# Nanobody substitutions against an ATPase N-terminal domain

The target was an ATPase F1/V1/A1 complex alpha/beta subunit N-terminal domain-containing protein, of which the sequence below may be a single domain.

Target: MEFPHLKKNLGCITQIIGPVLDVAFPPGKMPNIYNALVVKGRDTVGKEINVTCEVQQLLGNNHVRAVAMSATDGLTRGMEVIDTGAPLSVPVGGATLG

Starting nanobody (VHH): QVQLQESGGGLVQAGGSLRLSCAVSGSSFSIISIDWYRQAPGKQRELVASLFVAGITPYADSVKGRFTITRDNAKNTVYLQMNSLKPEDTAVYYCHADVSDRRTGRYIDDYWGQGTQVTVSS

This is the structural model for those sequences.
């Protein structure tokens, strides 16, 4: 491992309730609130899972709570989660809020 | 095994543009992200841009608005379009991949290309 400080920050799902995921990360490597997270895994029919989540809350005890931006069907405890290190990209100046 | 081959580096005047290519071949793994890093002489290697499988593309603050990472799936190639180049962008640029086990989805390893030199003259 040539550059350990350059490795992506990996956590794992510890709880799933509807669109809400609790995710554990290594001590000292906690994602920031609003960081985009990516869940990797396979569902029961072998389809790759690529679910994007956003960190909403730091829970303490090396856990965060995140909200999935798409369906959580097929997600299970123990699946790995990658912290992208950046918030979700949202077009600014073009968004209209009613 | 994932193999990464960079190309497109060279000498360019400040204000100019270059497009780097990273050809991705060979795989018994699922790609998590393809990334570009750079390393200037005497400095630590730093992340420039990433393309995550979910389409998220974070950029280093120093390159936001000037650099764009994209993918051509038909060619299995990831590009880094570099516009408005500055002398401080001079570095060796490396393509990098993080991969997961195709069976389990778990992260297992990363791979580096050999690098391509970009030199921006004033």
């Amino acid at each position: 491992m040539e550059f350990p400080h350059l490795k992506k920050n990996l956590g794992c799902i510890t709880q799933i309730i509807g669109p809400v995921l609790d995710v554990a990360f290594p001590p000292g490597k906690m994602p920031n609130i609003y960081n985009a997270l990516v869940v990797k895994g396979r569902d029961t029919v072998g389809k790759e899972i690529n679910v994007t989540c956003e960190v909403q809350q730091l829970l303490g005890n090396n856990h965060v709570r995140a909200v999935a931006m798409s369906a959580t069907d097929g997600l299970t405890r123990g699946m790995e989660v990658i912290d992208t290190g950046a918030p979700l990209s949202v077009p600014v100046g073009g968004a209209t809020l009613g | 095994q994932v193999q990464l081959q960079e190309s497109g580096g060279g000498l360019v005047q400040a204000g100019g543009s270059l497009r780097l290519s990273c050809a991705v071949s060979g795989s018994s793994f699922s790609i998590i992200s393809i990334d570009w890093y750079r390393q200037a002489p005497g400095k630590q290697r730093e992340l420039v841009a990433s393309l995550f499988v979910a389409g998220i593309t974070p950029y280093a603050d120093s390159v936001k608005g000037r650099f764009t990472i994209t993918r051509d799936n038909a060619k299995n190639t990831v590009y880094l379009q570099m516009n408005s180049l500055k002398p401080e962008d001079t570095a060796v640029y490396y393509c990098h991949a993080d991969v997961s086990d195709r069976r389990t989805g778990r992260y297992i390893d990363d791979y580096w290309g050999q690098g391509t030199q970009v030199t921006v003259s004033s």

The site combined the target's N-terminal stretch (F3 to L10), a set of strand residues (including A36, V38, K40, R42, E80 and I82) and a loop running from T84 to L88. In the starting model, binder S33, D35, F52 and D98 gathered around target K8, while binder framework residues Y37, R45 and W112 covered the patch formed by target F3 and L6. CDR2 lay against the loop, and CDR3 reached target R42 and E80.

Residues are numbered sequentially along each chain, without an antibody numbering scheme. Every structure and binding effect described here was computed, and none was measured. Each design was made from, and compared with, the best one so far, called the template.

## Design 1: I56L

The CDR2 substitution I56L was predicted to destabilize the complex. I56 had rested against target A36, T84 and L88, and the variant could not be placed reliably. Leucine is equally large but branches farther from the backbone, so this patch may be sensitive to shape. The starting nanobody remained the template.

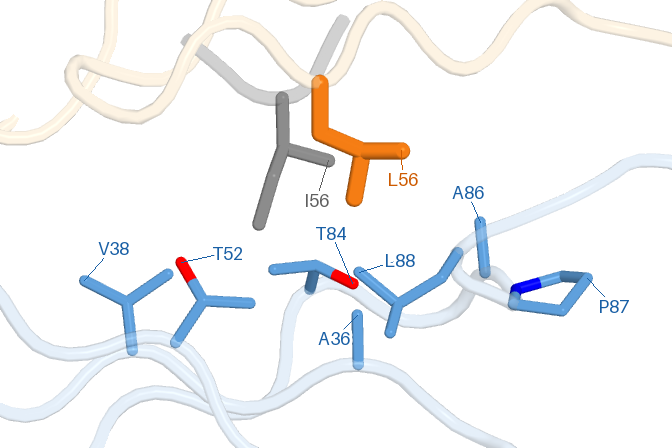
I56L, with the old side chain in gray, the new one in orange and target residues, including A36, T84 and L88, in blue. Each close-up shows one of several predicted models, with close polar atoms joined by dashes; some don't hold up in repeat predictions, and the text doesn't count them.

## Design 2: D35G, F52M and I56L

Combining D35G, F52M and I56L gave a large predicted loss. Glycine removed the carboxylate that paired with target K8, and methionine replaced a ring lying against target K8 and T84. No dependable pose emerged. Since I56L alone had cost less, one or both of the other substitutions probably added to the damage.

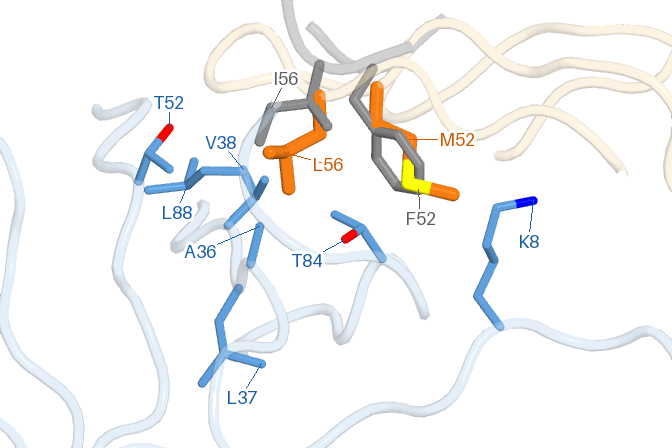
I56L and F52M laid onto the template's pose, near target K8, A36, T84 and L88.

## Design 3: D35N

With D35N alone, in CDR1, the modelled interaction got much weaker. Asparagine keeps roughly the shape of aspartate but cannot form its salt bridge with target K8. Although the new contacts were uncertain, the comparison pointed to the negative charge as the important feature.

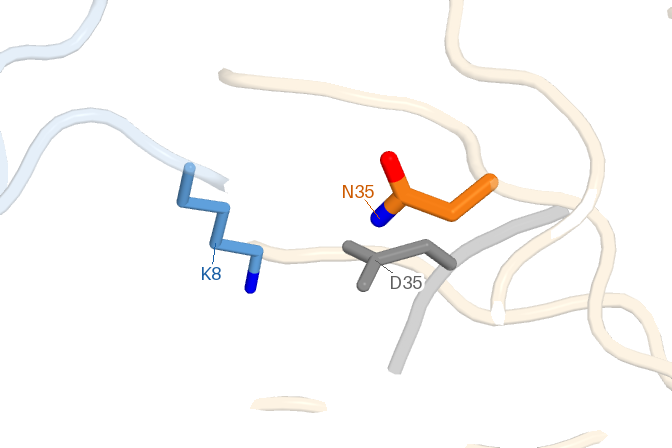
D35N beside target K8.

## Design 4: S33Y, R106K and Y107R

S33Y, R106K and Y107R together brought a predicted loss. In the template, S33 hydrogen-bonded to target K8 and R106 leaned on target E80. Y107 touched target K7 and L10, with hydrogen bonds to K7 and, through its backbone, to E80. Crowding near K8 or losing the aromatic ring at 107 could have been responsible, but the variant's geometry was unresolved and no substitution was isolated.

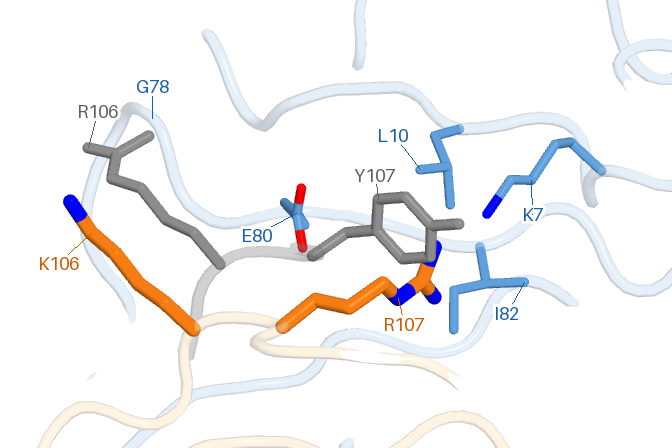
Y107R and R106K with target K7, L10 and E80.

## Design 5: D35S

D35S was predicted to destabilize the complex severely. Serine is polar, but it is short and neutral, and presumably could not replace the salt bridge to target K8. The model gave no trustworthy arrangement for it.

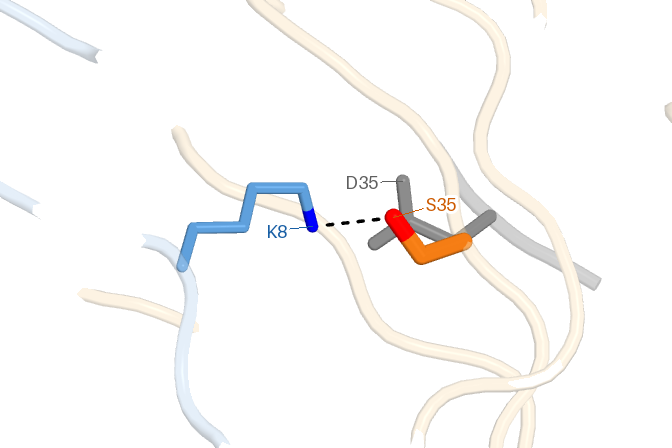
D35S next to target K8.

## Design 6: D35Y

A large predicted loss followed D35Y. The variant's position on the target was unclear. A bulky ring might crowd target K8, but the missing charge was the simpler explanation, since asparagine and serine had fared similarly. The template was still the starting sequence.

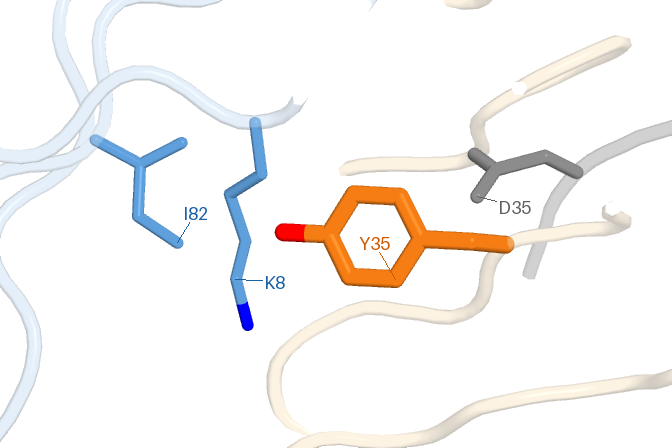
D35Y with target K8 and I82.

## Design 7: A54E

A54E, in CDR2, was predicted to stabilize the complex. Alanine had only grazed target V38 and T52, whereas glutamate lay against V38 and formed a salt bridge with target K40. Its methylene groups and terminal charge plausibly suited this pairing of a valine with a nearby lysine. Elsewhere, binder F52 gained contact with target V38, and binder Y107 stopped resting against target K7. This design became the template.

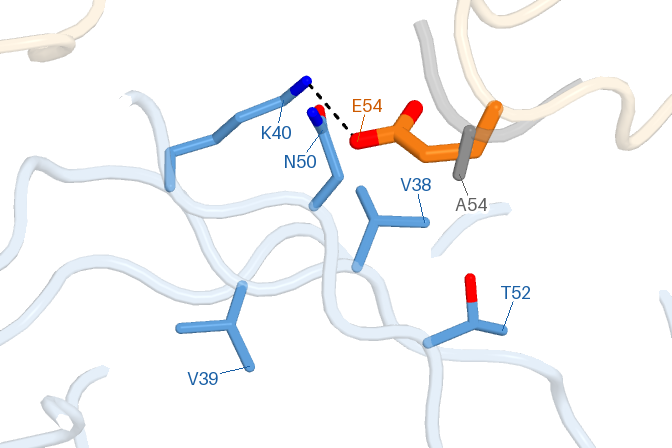
A54E among target V38, K40, N50 and T52.

## Design 8: F52Y

The modelled interaction became far weaker with F52Y. In the template, this CDR2 ring sat among target K8, V38, I82 and T84. The tyrosine variant had no reliable pose, but its added hydroxyl may have lacked room or a hydrogen-bond partner in those largely nonpolar surroundings.

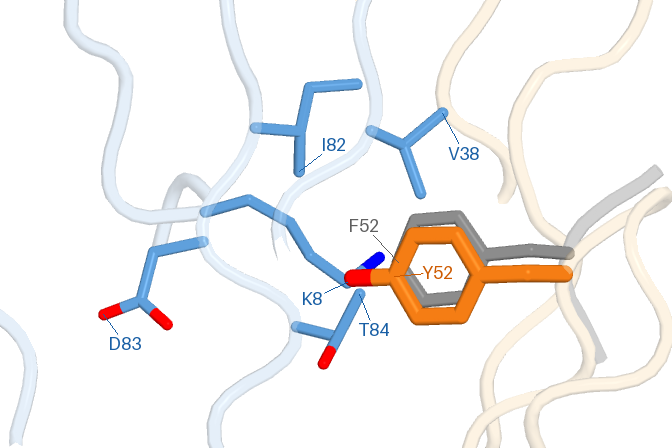
F52Y with target K8, V38, I82 and T84.

## Design 9: D109G

D109G, in CDR3, produced a large predicted loss and was not kept. D109 had made no persistent contact with the target, and the variant could not be positioned with confidence. The contacts did not explain this result.

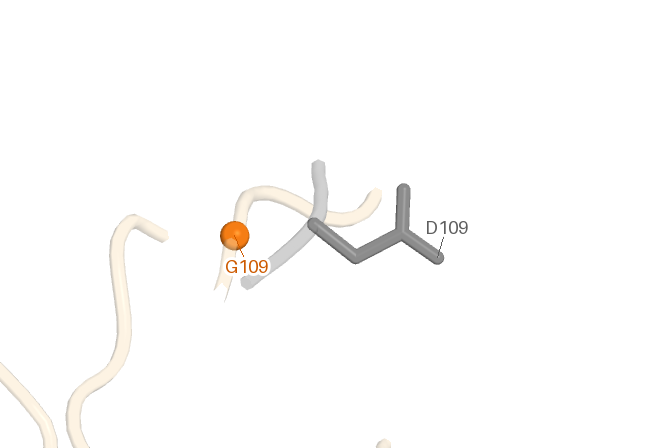
D109G, with no target residue close enough to be drawn.

## Design 10: I32T, P58L and R106K

Together, I32T, P58L and R106K were predicted to destabilize the complex greatly. I32 had lain against target K40 and I82, P58 against target A86, and R106 against target E80. Threonine offers less nonpolar surface and leucine lifts proline's backbone restraint, but without a dependable structure or separate variants, the cause stayed open.

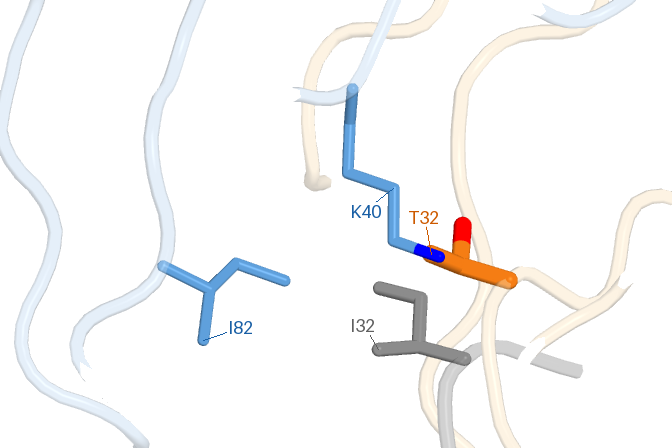
I32T beside target K40 and I82.

## Design 11: S33G, R103L and G105A

S33G, R103L and G105A left the modelled interaction much weaker. Glycine removed the hydroxyl that bonded to target K8. R103 had made a backbone hydrogen bond to target R42, and G105 had only brushed target K40 and G41, so those substitutions may have acted through the shape of CDR3. The new contacts were uncertain and the effects inseparable.

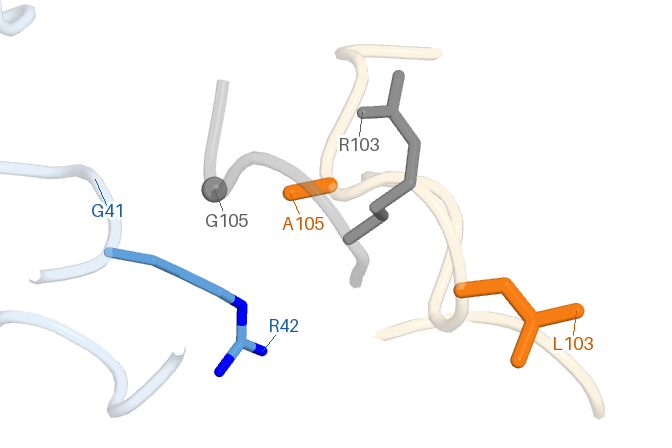
G105A and R103L laid onto the template's pose, near target G41 and R42.

## Design 12: E54D

Shortening the side chain with E54D caused a large predicted loss. Glutamate had touched target V38 while pairing with target K40. Aspartate keeps the charge but may have held it too near the valine and too far from the lysine, though no reliable model was available to confirm this.

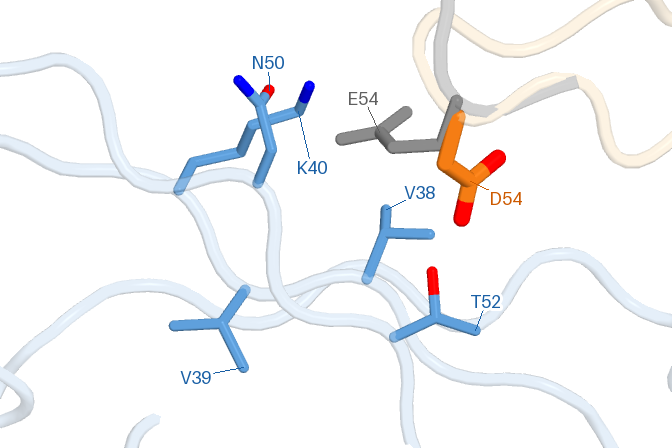
E54D laid onto the template's pose, with target V38, K40 and N50.

## Design 13: R102S

R102S was predicted to destabilize the complex sharply. This CDR3 arginine had hydrogen-bonded through its backbone to target R42, which serine could in principle also do. With the variant's placement unresolved, that contact alone did not account for the loss.

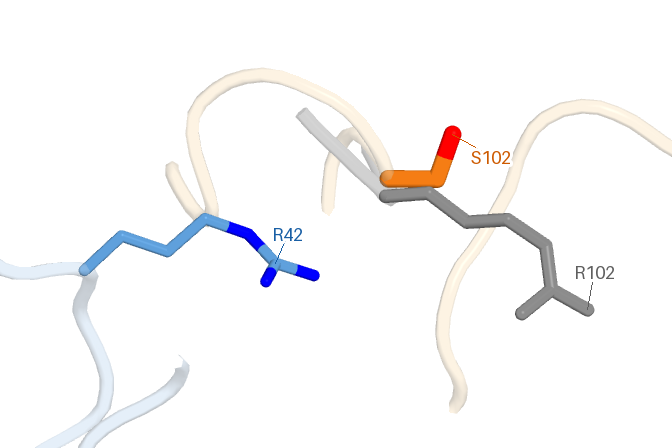
R102S beside target R42.

## Design 14: D35S

D35S, now made on the template carrying E54, again gave a large predicted loss. It removed the salt bridge to target K8 and yielded no credible pose. The added charge pair at target K40 apparently could not compensate.

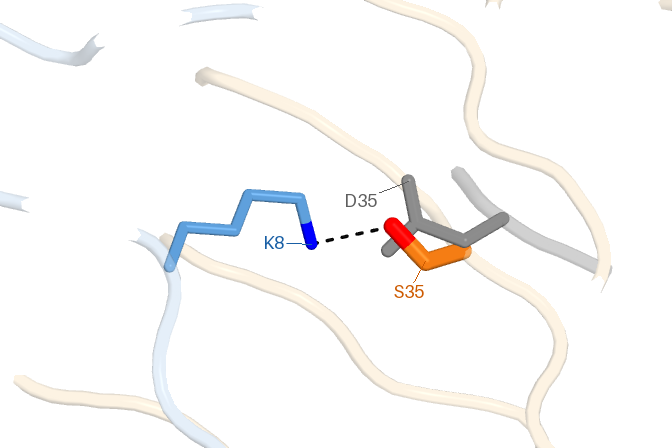
D35S and target K8.

## Design 15: F52Y, T104I and R106I

With F52Y, T104I and R106I, the modelled interaction got weaker. F52 had been nestled among target K8, V38, I82 and T84, T104 had skimmed target G41 and R42, and R106 had contacted target E80. The loss was smaller than for F52Y alone, suggesting that one or both isoleucines partly offset it, but the structure was too uncertain to show how.

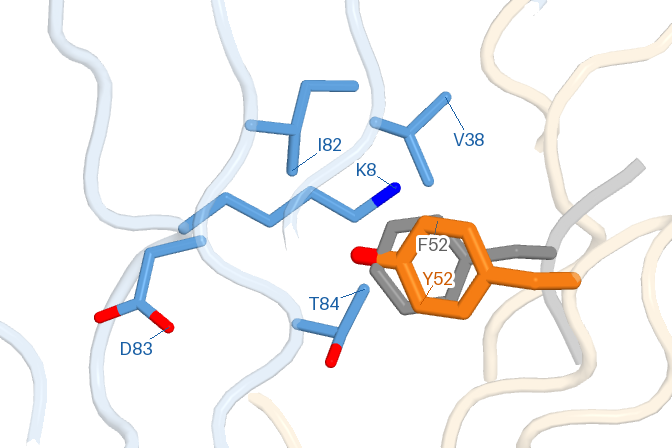
F52Y among target K8, V38, I82 and T84.

## Design 16: D98H

The CDR3 substitution D98H led to a large predicted loss. D98 had touched target K8 and, like binder D35, formed a salt bridge with it. Histidine is larger and mostly neutral, and its contacts could not be established. The lysine seemed to favor having both acidic partners.

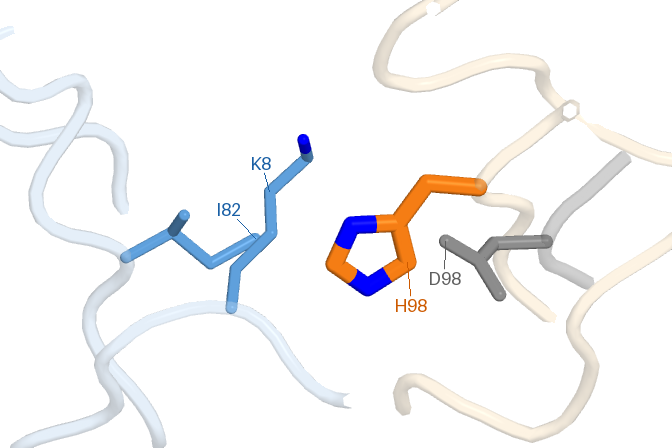
D98H with target K8 and I82.

## Design 17: I56Y

I56Y was predicted to destabilize the complex substantially, so the template still carried only A54E. The variant had no well-defined pose, but tyrosine was probably a poor fit where isoleucine met target A36, T84 and L88. Together with I56L, this suggested a preference for a compact, beta-branched side chain.

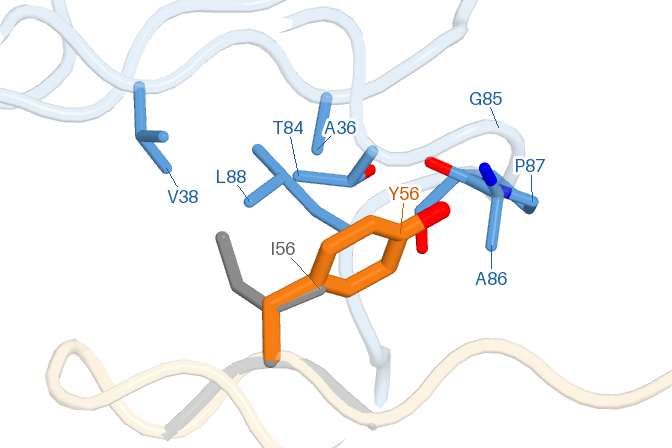
I56Y laid onto the template's pose, near target A36, T84 and L88.

## Design 18: S28T, V53P and P58N

S28T, V53P and P58N together gave a large predicted gain. In CDR2, N58 kept the contact with target A86 and added a hydrogen bond to the backbone of target T84, which proline's side chain cannot make. V53 had scarcely reached target K40, whereas P53 settled against target V38. Position 28 had no lasting target contact before or after.

The pose also shifted. Binder I31 gained a backbone hydrogen bond to target K40, binder F52 and E54 lost contact with target V38, and E54 gave up its salt bridge to K40. The new hydrogen bonds and a stiffer CDR2 may have outweighed these losses, though no single substitution could be credited. All three entered the template.

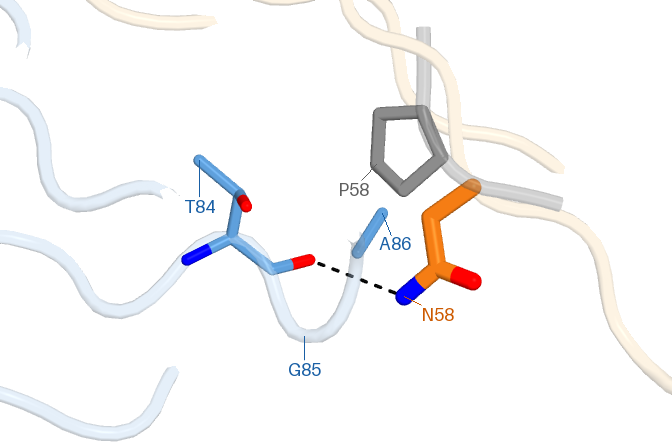
P58N beside target T84, G85 and A86.

## Design 19: D109G

On this template, D109G made the modelled interaction stronger and was kept. Neither aspartate nor glycine held a steady contact with the target, so the contacts did not explain the reversal from design 9. Extra CDR3 flexibility may have suited the shifted pose but not the earlier one.

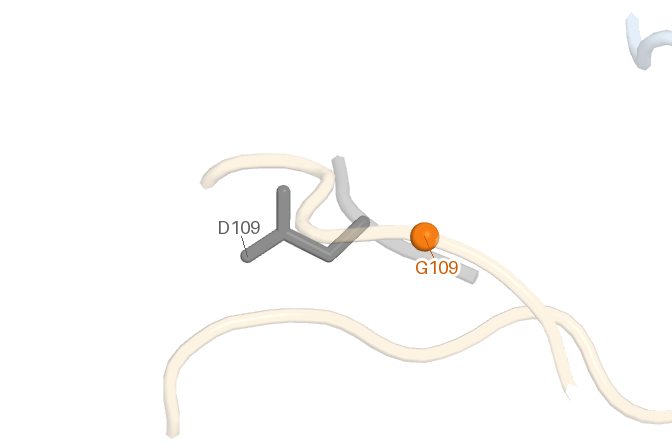
D109G, with no target residue near enough to appear.

## The best design

Design 19 was the best overall, carrying S28T, V53P, A54E, P58N and D109G. It showed a large predicted gain over the start, and its interface was modelled with confidence.

Final nanobody: QVQLQESGGGLVQAGGSLRLSCAVSGSTFSIISIDWYRQAPGKQRELVASLFPEGITNYADSVKGRFTITRDNAKNTVYLQMNSLKPEDTAVYYCHADVSDRRTGRYIGDYWGQGTQVTVSS

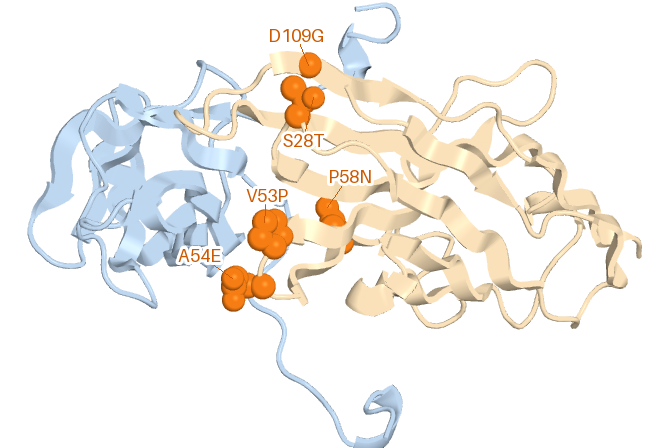
The whole final complex, with the target in pale blue, the binder in pale orange and side chains that differ from the start as orange spheres.

## What this target wants from a binder

The predictions favor acidic side chains at binder positions 35 and 98, both paired with target K8 and supported by a hydrogen bond from S33. They also favor closely fitted nonpolar residues: binder F52 against target K8, I82 and T84, and binder I56 against target A36, T84 and L88. Framework Y37, R45 and W112 still covered the target's F3 and L6 patch in the final model, but were never varied.

In CDR2, the favored combination placed proline at 53 against target V38 and N50, and asparagine at 58 within hydrogen-bonding reach of the target's T84 backbone. Glutamate was preferred at 54 in the earlier pose, although target K40 ended up hydrogen-bonded to binder S30 and I31 instead. In CDR3, the predictions favor keeping R102, which in the final model formed a salt bridge with target E48 and, like binder R103, a backbone hydrogen bond to target R42.

The changes to avoid, by these predictions, are removing either negative charge beside target K8, adding a hydroxyl at 52, shortening 54 to aspartate, and reshaping or enlarging 56. Glycine at 109 was favored only once T28, P53 and N58 were present.